Q: How does a small helical protein hold a surface that is greasy in the middle and charged around the edges? The target here is a DUF6884 domain-containing protein from Actinomycetes, and the binder is a minibinder of 88 residues.
Target sequence: MASPDLLLVTCVYEKADGPRAAKDLYVGPYFARLRRYVGRQAKPWFILSGEHGLVQPEEWMAPYDRALPDTPEWYQEAWGLWVTTRLRLLAGDLKGRVIEIHASRHYVAHVAPHLEEAGAVVEVPLADVPWDEHLNW
Starting design: MEKKLKEMSLKELKEYIEEKGEEKSIEAWILYLLKILHDLGVKPPMTESLFKMIFMVKEGLEEGMEPEDIKKEVKEFLKEQGIKVKEE

Predicted complex (target, then binder):
């Protein structure tokens, strides 16, 4: 696979009890596999949160219950723009950057158009892979 | 390595946005707000208060306010909402 310049990974449903660094907040085998994968990439990575938008792995967060698909349409449309703009703030100019995303189609659909408008190349390696097969990736 | 946007002063960020020709876009207003919130140590939940602050930035810039003066207005709004901000 091509090496990305940065990675975006989805949050997952189950969260640990109590506040901690965002990278440690999400529990379960899928997030654990994603975290190991991103660790091998040695590239900057960020978490897509329905409640907070773009989150750095070291950010201190309390558990929350807001999933993007459960929010109003105006929220979902603004969310993508907010995420993309925060990424630009934290990581710099996105033009020509290869951004690899590991998230459900709903999250991808609301962020990828904004990233592409900013000039990034968006890659979603598992877009056509059924969920059951993601754990073998 | 070029200076990252989060490391810029608000004055430097204004110059950057103007050099890009972006100063009248919603993306620019959000970028200003995100930088202000970053400097104030506020982690922004996506609420109605957030959208009010985007509007405050838009109006302040259209009135010719300097970004530091807009930051002061955003800081006061956050305090009125009971939100803790980073002190100087």
């Amino acid at each position: 696979m091509a090496s990305p310049d940065l990675l975006l990974v989805t949050c997952v449903y189950e969260k640990a009890d109590g506040p901690r660094a965002a990278k440690d907040l999400y529990v379960g085998p899928y997030f654990a596999r994603l975290r190991r994968y991103v660790g091998r990439q040695a590239k900057p990575w960020f978490i897509l949160s329905g409640e907070h938008g773009l989150v750095q792995p070291e950010e201190w967060m309390a558990p929350y219950d807001r999933a993007l698909p459960d929010t109003p349409e105006w929220y979902q449309e603004a969310w993508g723009l907010w995420v993309t703009t925060r990424l630009r703030l934290l990581a710099g100019d996105l033009k020509g950057r290869v951004i690899e995303i590991h998230a459900s189609r709903h999250y991808v659909a609301h962020v990828a158009p904004h990233l592409e408008e900013a000039g990034a190349v968006v890659e979603v390696p598992l877009a056509d892979v059924p969920w059951d097969e993601h754990l073998n990736w | 390595m070029e200076k990252k946007l989060k490391e810029m002063s608000l004055k430097e960020l204004k110059e950057y946005i103007e050099e890009k020709g972006e100063e009248k876009s919603i993306e620019a207003w959000i970028l200003y707000l995100l930088k202000i919130l970053h400097d104030l140590g506020v982690k922004p939940p996506m609420t109605e208060s957030l959208f009010k602050m985007i509007f405050m930035v838009k109006e302040g810039l259209e009135e010719g306010m300097e970004p530091e003066d807009i930051k002061k207005e955003v800081k006061e709004f956050l305090k009125e909402q009971g939100i803790k901000v980073k002190e100087e």
What does the site ask for?

A: It asks for two kinds of chemistry at once. Everything discussed here, structures and binding effects alike, is computed; nothing has been measured. The target's helices offer a hydrophobic patch, with Trp74, Tyr75, Ala78, Trp79, Leu81, Trp82 and Leu89, while Arg86, Arg88, Glu51 and Asp93 bring charge. In the modelled start, the binder's second helix lays Ile30, Leu31 and Leu34 over the greasy region, and Met46, in a loop, sits among Tyr75, Ala78, Trp79 and Trp82. Around them, the binder's Lys20 pairs with Asp93, Glu22 pairs with Arg88, and Tyr16 hydrogen-bonds to Arg88.

Q: Take the loop residue first. What do M46Y and I54F do together?

A: The predicted effect is strongly negative, so the starting design remains the best design so far. Met46 fills a hydrophobic pocket, and its backbone also hydrogen-bonds to Glu51 and Arg66. Ile54, on helix 3, only grazes Trp82. The variant has no trustworthy predicted placement, so its new contacts can't be read. A bulkier, more polar Tyr may suit the pocket poorly, but the pair doesn't show which mutation does the harm.

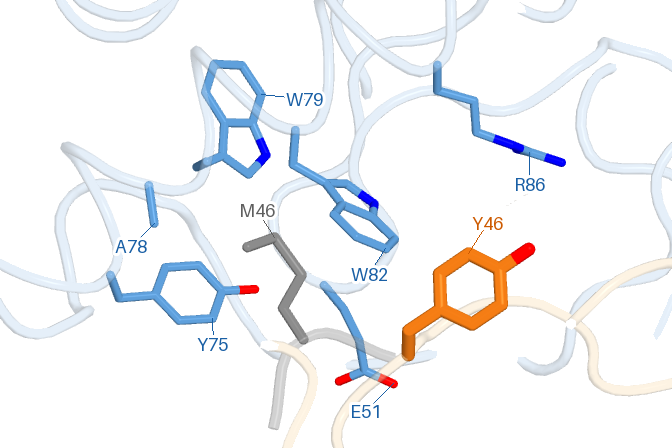
M46Y with target residues Glu51, Tyr75, Ala78, Trp79, Trp82 and Arg86, the variant laid onto the earlier design's pose; old side chain gray, new one orange, target residues blue. Throughout, dashed lines are the polar contacts of just the one model drawn; the discussion ignores those that don't recur across predictions.

Q: Next, K6E with L31R. One reverses a charge, and the other puts a charge where Leu was.

A: Predicted affinity is lower, and neither mutation is kept. Lys6, in a loop near the binder's start, rests on the target's Leu89 and Leu90 and shares a backbone-to-backbone hydrogen bond with Leu89. Leu31, on helix 2, covers Thr85 and Leu89. Placing a charged Arg on that greasy contact is a plausible cost, though K6E could contribute just as well. The model offers no dependable view of the new contacts.

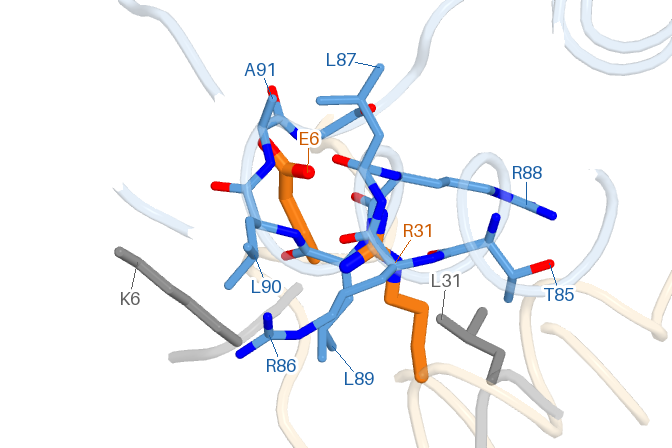
K6E and L31R with target residues Thr85 to Gly92, the variant laid onto the earlier design's pose.

Q: What about Y16E combined with P45Y?

A: Negative again in the predictions, and the best design so far is unchanged. Tyr16, on helix 1, hydrogen-bonds to the target's Arg88; Pro45, in a loop, lies at the fringe of Glu51 and His52. Glu could in principle attract Arg88, yet it gives up the large aromatic ring of Tyr, which may matter more. With P45Y present too, that remains a guess.

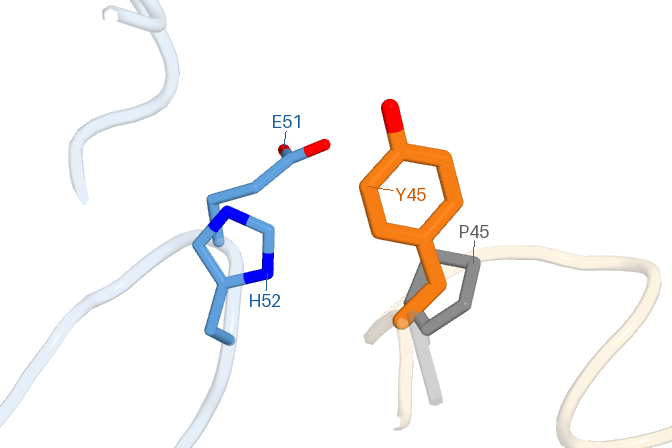
P45Y with target residues Glu51 and His52.

Q: Then consider position 16 alone, with Y16D.

A: Predicted affinity drops here as well, so Tyr16 stays. This variant isolates the position: losing Tyr is enough to hurt. Asp has the opposite charge to Arg88, but it is short and has no ring, so the likely loss is Tyr's size and aromatic surface. No reliable pose shows what Asp16 touches instead.

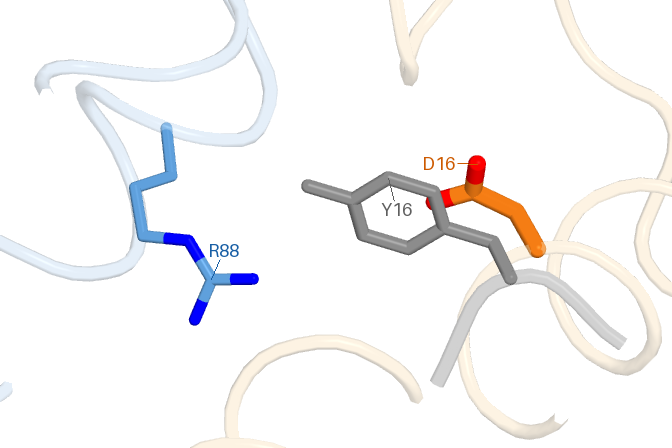
Y16D with target residue Arg88.

Q: I30V and K35R look conservative. Are they?

A: Not by the predictions, which put the variant far below the best design so far; both mutations are dropped. Ile30 lies on helix 2 against Leu81, Trp82 and Thr85, and Lys35, on the same helix, runs along Leu89. Val is smaller than Ile and may fill less of the space beside Trp82. Still, the two changes come together, and the modelled interface is too uncertain to divide the blame.

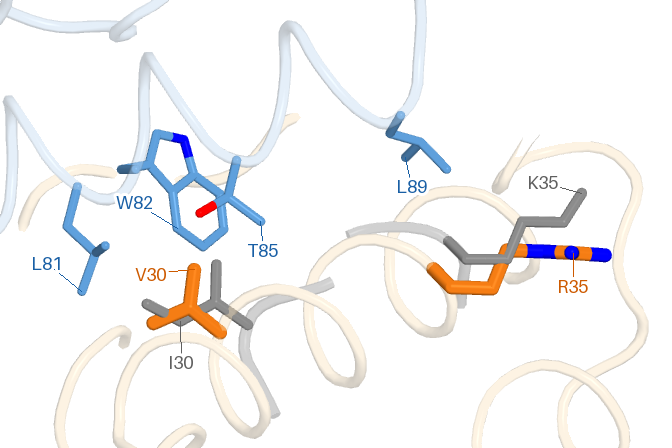
I30V and K35R with target residues Leu81, Trp82, Thr85 and Leu89.

Q: Now L34F with P45K, an aromatic ring on helix 2 and a positive charge in the loop.

A: The predicted effect is positive, and both mutations carry forward. Phe34 covers the same target residues as Leu34 did: Trp82, Thr85 and Arg86. Lys45 forms a salt bridge with Glu51, where Pro45 had little contact. Pro44 also gains contact with Arg86. There are losses too: Ile30 and Leu33 no longer reach Trp82, and the backbone bond between Met46 and Glu51 disappears. The new charge pairing is a reasonable explanation, but the pair leaves the credit shared.

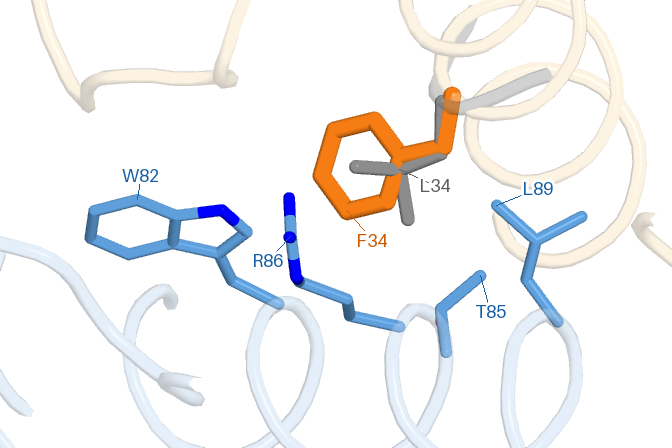
L34F with target residues Trp82, Thr85, Arg86 and Leu89.

Q: On that new background, what does M46L do by itself?

A: It lowers predicted affinity sharply, and Met46 stays. Before the change, Met46 nestles among Tyr75, Ala78, Trp79 and Trp82. Leu is also hydrophobic and of similar size, so simple greasiness doesn't account for the result. The new contacts are not modelled with confidence, and the old ones don't explain the drop.

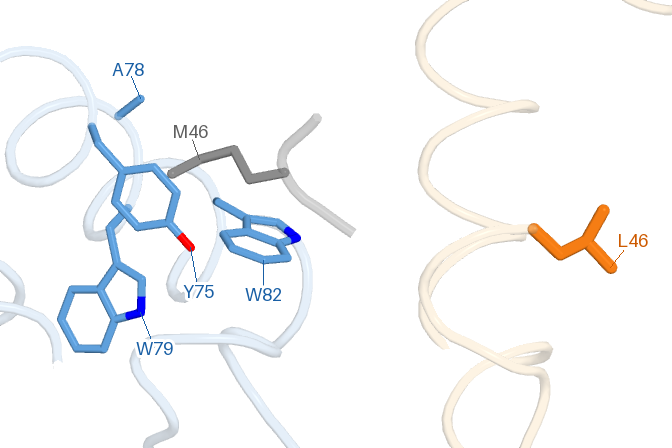
M46L with target residues Tyr75, Ala78, Trp79 and Trp82, the variant laid onto the earlier design's pose.

Q: I26T sits at the edge of helix 2. Does it matter there?

A: Yes, modestly placed as it is: the predicted effect is negative, and Ile26 is retained. Both Ile26 and Thr26 make only marginal contact with Leu81. Thr is shorter on its hydrophobic side, which may weaken that edge. The model also brings the binder's Glu2 near the target's Asp93, two negative charges that would repel each other.

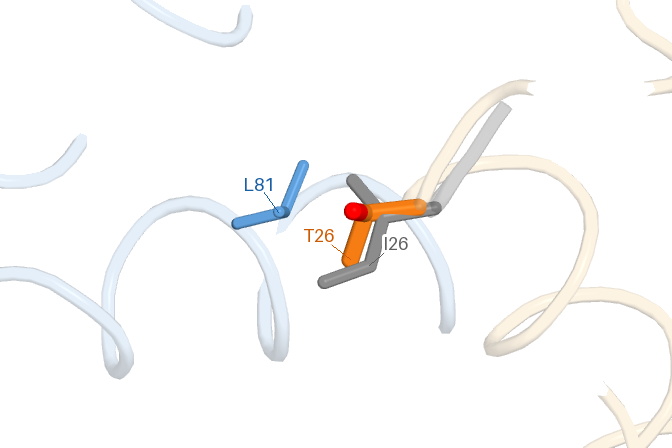
I26T with target residue Leu81.

Q: K6R keeps the positive charge. Is that enough?

A: It isn't, according to the predictions: affinity is much lower, and Lys6 remains. Lys6 lies over Leu89 and Leu90 while its backbone bonds to Leu89. Since the charge is preserved, charge loss can't be the reason; Arg's bulkier end group may fit less well. That is only an inference, because the variant's own contacts are not resolved.

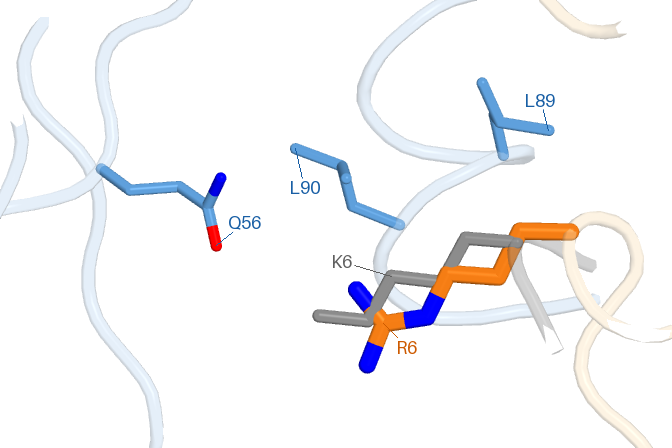
K6R with target residues Gln56, Leu89 and Leu90.

Q: Could K6R do better alongside L31F?

A: The predicted effect is again strongly negative, and neither mutation is adopted. Leu31 touches Thr85 and Leu89, and Phe would keep the position hydrophobic while making it larger. Because K6R alone is already predicted to be very harmful, this pair shows only that L31F doesn't rescue it. What L31F would do alone stays open, and the pose is too uncertain to help.

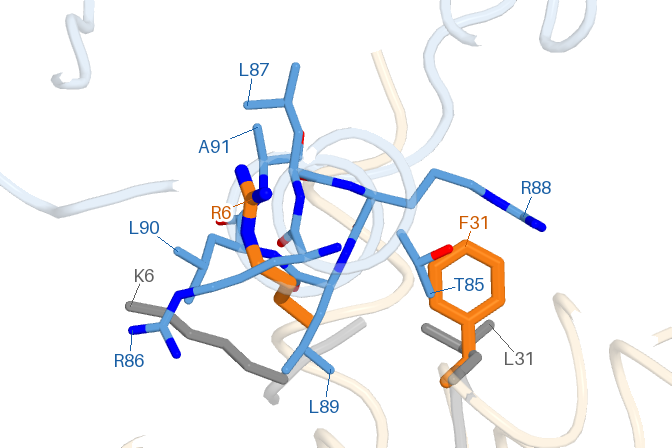
L31F and K6R with target residues Thr85 to Ala91, the variant laid onto the earlier design's pose.

Q: What follows from L5P, a proline in the loop before helix 1?

A: Predicted affinity is higher, and L5P joins the best design so far. Pro5 still rests on Arg88 and Leu89, though the backbone bond that Leu5 made to Leu89 is gone, as expected for a residue whose backbone nitrogen carries no hydrogen. Around it, Lys4 now touches Gly92, while Tyr16 and Leu31 both gain contact with Arg88. That broader packing may outweigh the lost bond.

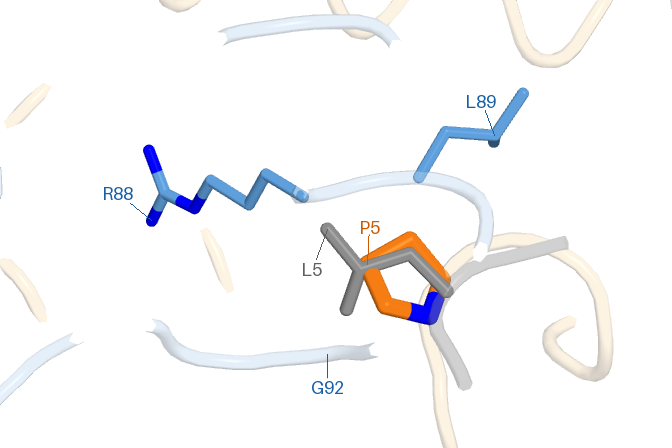
L5P with target residues Arg88, Leu89 and Gly92.

Q: M46L returns, now with L50S. What happens?

A: This time the prediction is favorable, and both mutations are carried forward. Leu46 reaches everything Met46 did, Tyr75, Ala78, Trp79 and Trp82, and adds Trp74. On helix 3, Leu50 had no lasting contact with the target, whereas Ser50 sits against Trp82. Phe34 gains Leu89, while Lys35 and His38 lose it. The wider hydrophobic contact of Leu46 may help. Yet M46L alone was predicted to be harmful before L5P was in place, so its value seems to depend on its surroundings, and L50S can't be credited separately.

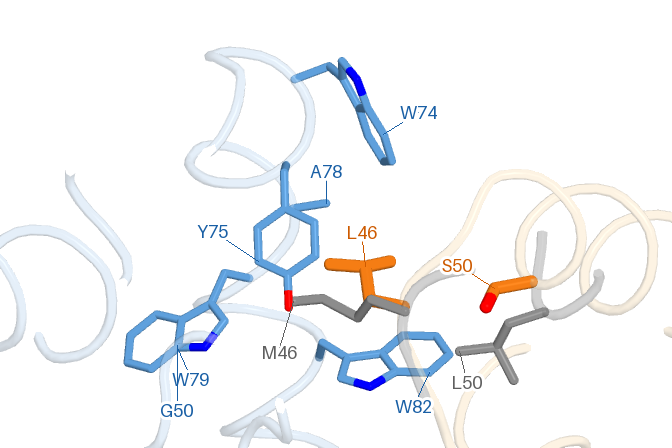
M46L and L50S with target residues Gly50, Trp74, Tyr75, Ala78, Trp79 and Trp82.

Q: And E7D with I26K?

A: Predicted affinity is essentially unchanged, so the pair is not taken up. Residue 7, in a loop, has no stable contact with the target as either Glu or Asp. Lys26 makes fuller contact with Leu81 than Ile26 did, probably through the long hydrocarbon part of its side chain. That extra contact brings no visible gain.

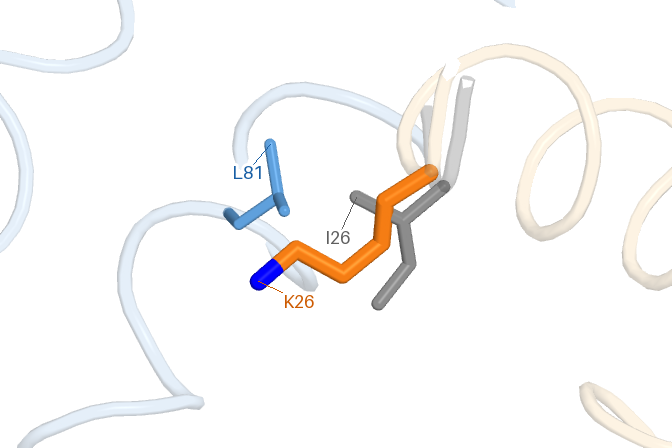
I26K with target residue Leu81.

Q: What if helix 2 receives a proline, F34P, while helix 3 takes F51L?

A: The predicted effect is heavily negative, and both Phe residues stay. Phe34 spans Trp82, Thr85, Arg86 and Leu89, and Phe51 sits against Trp74. Proline tends to disrupt the middle of a helix and also removes the ring, so F34P is a likely culprit. F51L may add to the damage, and no credible pose separates them.

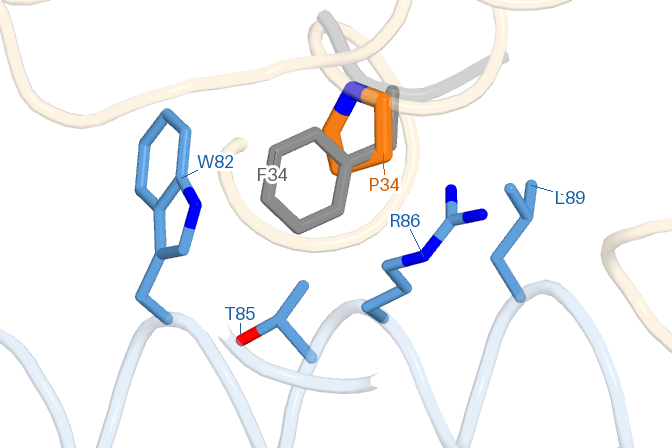
F34P with target residues Trp82, Thr85, Arg86 and Leu89, the variant laid onto the earlier design's pose.

Q: L31A trims one side chain and changes nothing else. How much does that cost?

A: A great deal, by prediction; Leu31 is kept. It lies over Thr85, Arg88 and Leu89, and Ala is too small to cover the same surface. As a single mutation, this is direct support for Leu31 mattering, even though the variant's contacts can't be modelled securely.

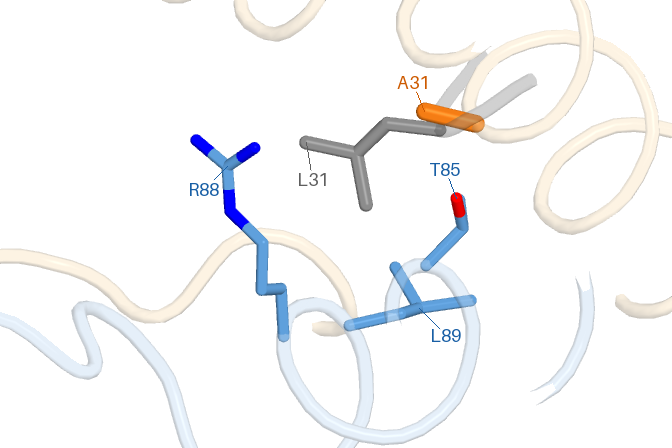
L31A with target residues Thr85, Arg88 and Leu89.

Q: Next, K6V together with L46Y.

A: Predicted affinity falls steeply, and the best design so far stands. Val6 keeps both the backbone bond to Leu89 and the contact with Leu89 and Leu90. Tyr46, however, touches only Tyr75 and Trp82, giving up Trp74, Ala78 and Trp79. Pro5 also leaves Arg88, Phe34 leaves Leu89, and Pro44 leaves Trp82. The shrunken hydrophobic contact at position 46 is the likelier reason, although K6V is not cleared.

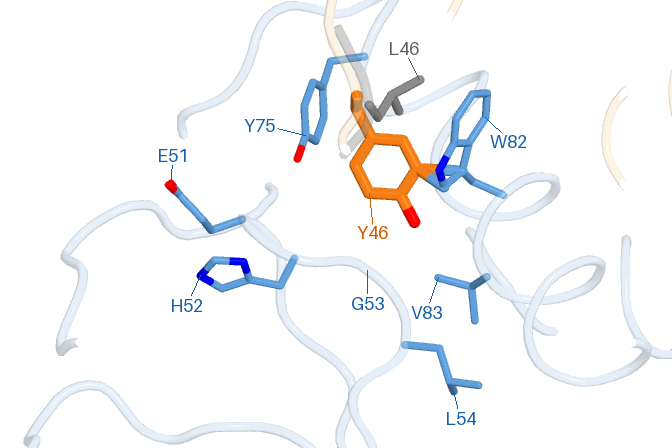
L46Y with target residues Glu51, His52, Gly53, Leu54, Tyr75, Trp82 and Val83.

Q: K20R keeps a charge, while L31Q swaps a greasy side chain for a polar one. What do they do?

A: Together they are predicted to be strongly detrimental, and neither is kept. Lys20, on helix 1, forms a salt bridge with Asp93, which Arg could in principle preserve. Gln31 would place a polar group over Thr85, Arg88 and Leu89, where Leu fits a partly hydrophobic surface. That makes L31Q the more suspect change, but the prediction doesn't isolate it.

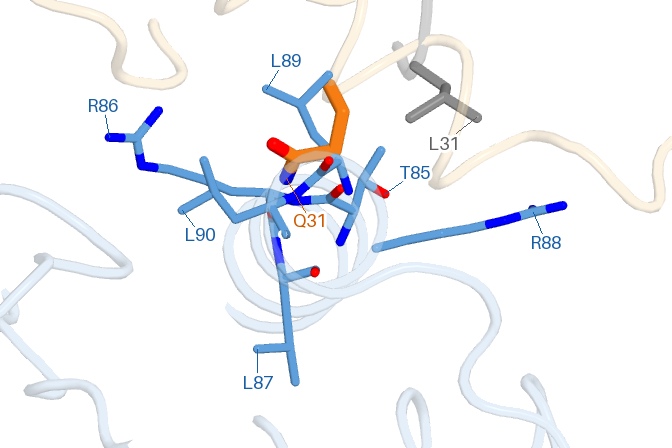
L31Q with target residues Thr85 to Leu90, the variant laid onto the earlier design's pose.

Q: What about E27D with L46R?

A: The predicted effect is again very negative, so Glu27 and Leu46 remain. Glu27, on helix 2, leans on Leu81 but also lies near Glu117, a like charge. Leu46 is surrounded by Trp74, Tyr75, Ala78, Trp79 and Trp82, and a charged Arg is poorly matched to so hydrophobic a setting. Shortening Glu27 may matter too, and the model gives no firm new contacts.

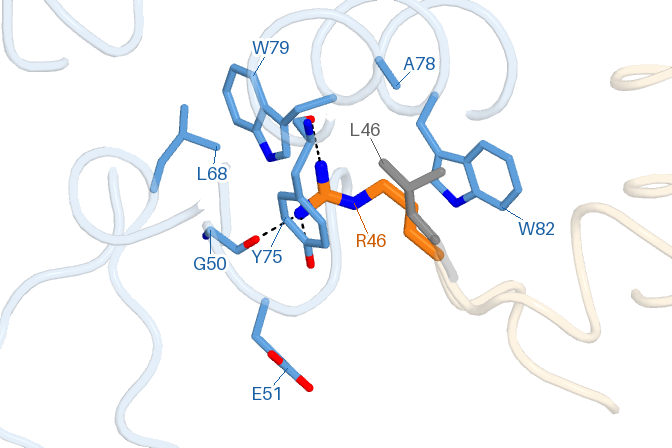
L46R with target residues Gly50, Glu51, Leu68, Tyr75, Ala78, Trp79 and Trp82.

Q: Finally for helix 2, what does I26K do without E7D?

A: Next to nothing: predicted affinity is about level, and Ile26 stays. Lys26 again gains contact with Leu81, but Ile30 loses its contact with Trp82. The gain and the loss may offset each other.

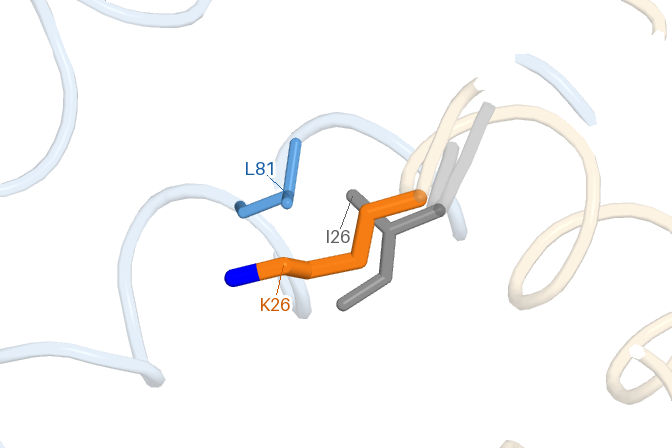
I26K with target residue Leu81.

Q: Which design comes out on top?

A: The best is the one carrying L5P, L34F, P45K, M46L and L50S. Its predicted affinity is far higher than that of the start, and its interface is modelled with confidence.
Final design: MEKKPKEMSLKELKEYIEEKGEEKSIEAWILYLFKILHDLGVKPKLTESSFKMIFMVKEGLEEGMEPEDIKKEVKEFLKEQGIKVKEE

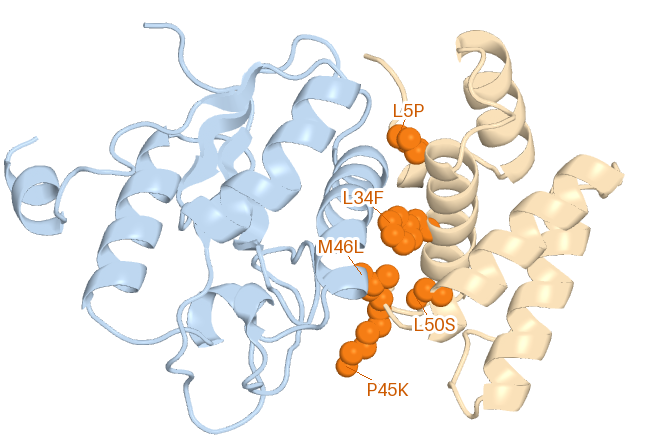
The whole final complex, target pale blue and binder pale orange, with the side chains that differ from the start shown as orange spheres.

Q: So what does this target want from a binder?

A: The predictions favor a hydrophobic core with well-placed charges around it. Position 31 wants Leu: Ala alone is predicted to be very costly, and Arg, Phe and Gln all appear in losing pairs. Position 46 wants a hydrophobic side chain among the target's aromatic residues. Leu serves there in the final design, but its benefit depends on context, and variants with Tyr or Arg fare badly. Phe34 suits the surface around Trp82, though its gain is shared with Lys45, whose positive charge answers Glu51.

Near the binder's start, Pro5 is favored on its own evidence. Lys6 is best left alone: Arg is harmful by itself, and Glu and Val occur in losing pairs. Tyr16 should keep its ring beside Arg88, since an acid there is predicted to be worse. Lys20 and Glu22 match Asp93 and Arg88 in charge, and are sensible to preserve, though neither has been tested alone. Position 26 is more forgiving, accepting Ile or Lys but not Thr.

The things to avoid are polar or charged groups over the greasy center, a shortened side chain at position 31, and proline within helix 2, this last with some doubt because F51L came with it. Even a similar-looking swap deserves its own test, as M46L shows by changing its predicted effect with its surroundings.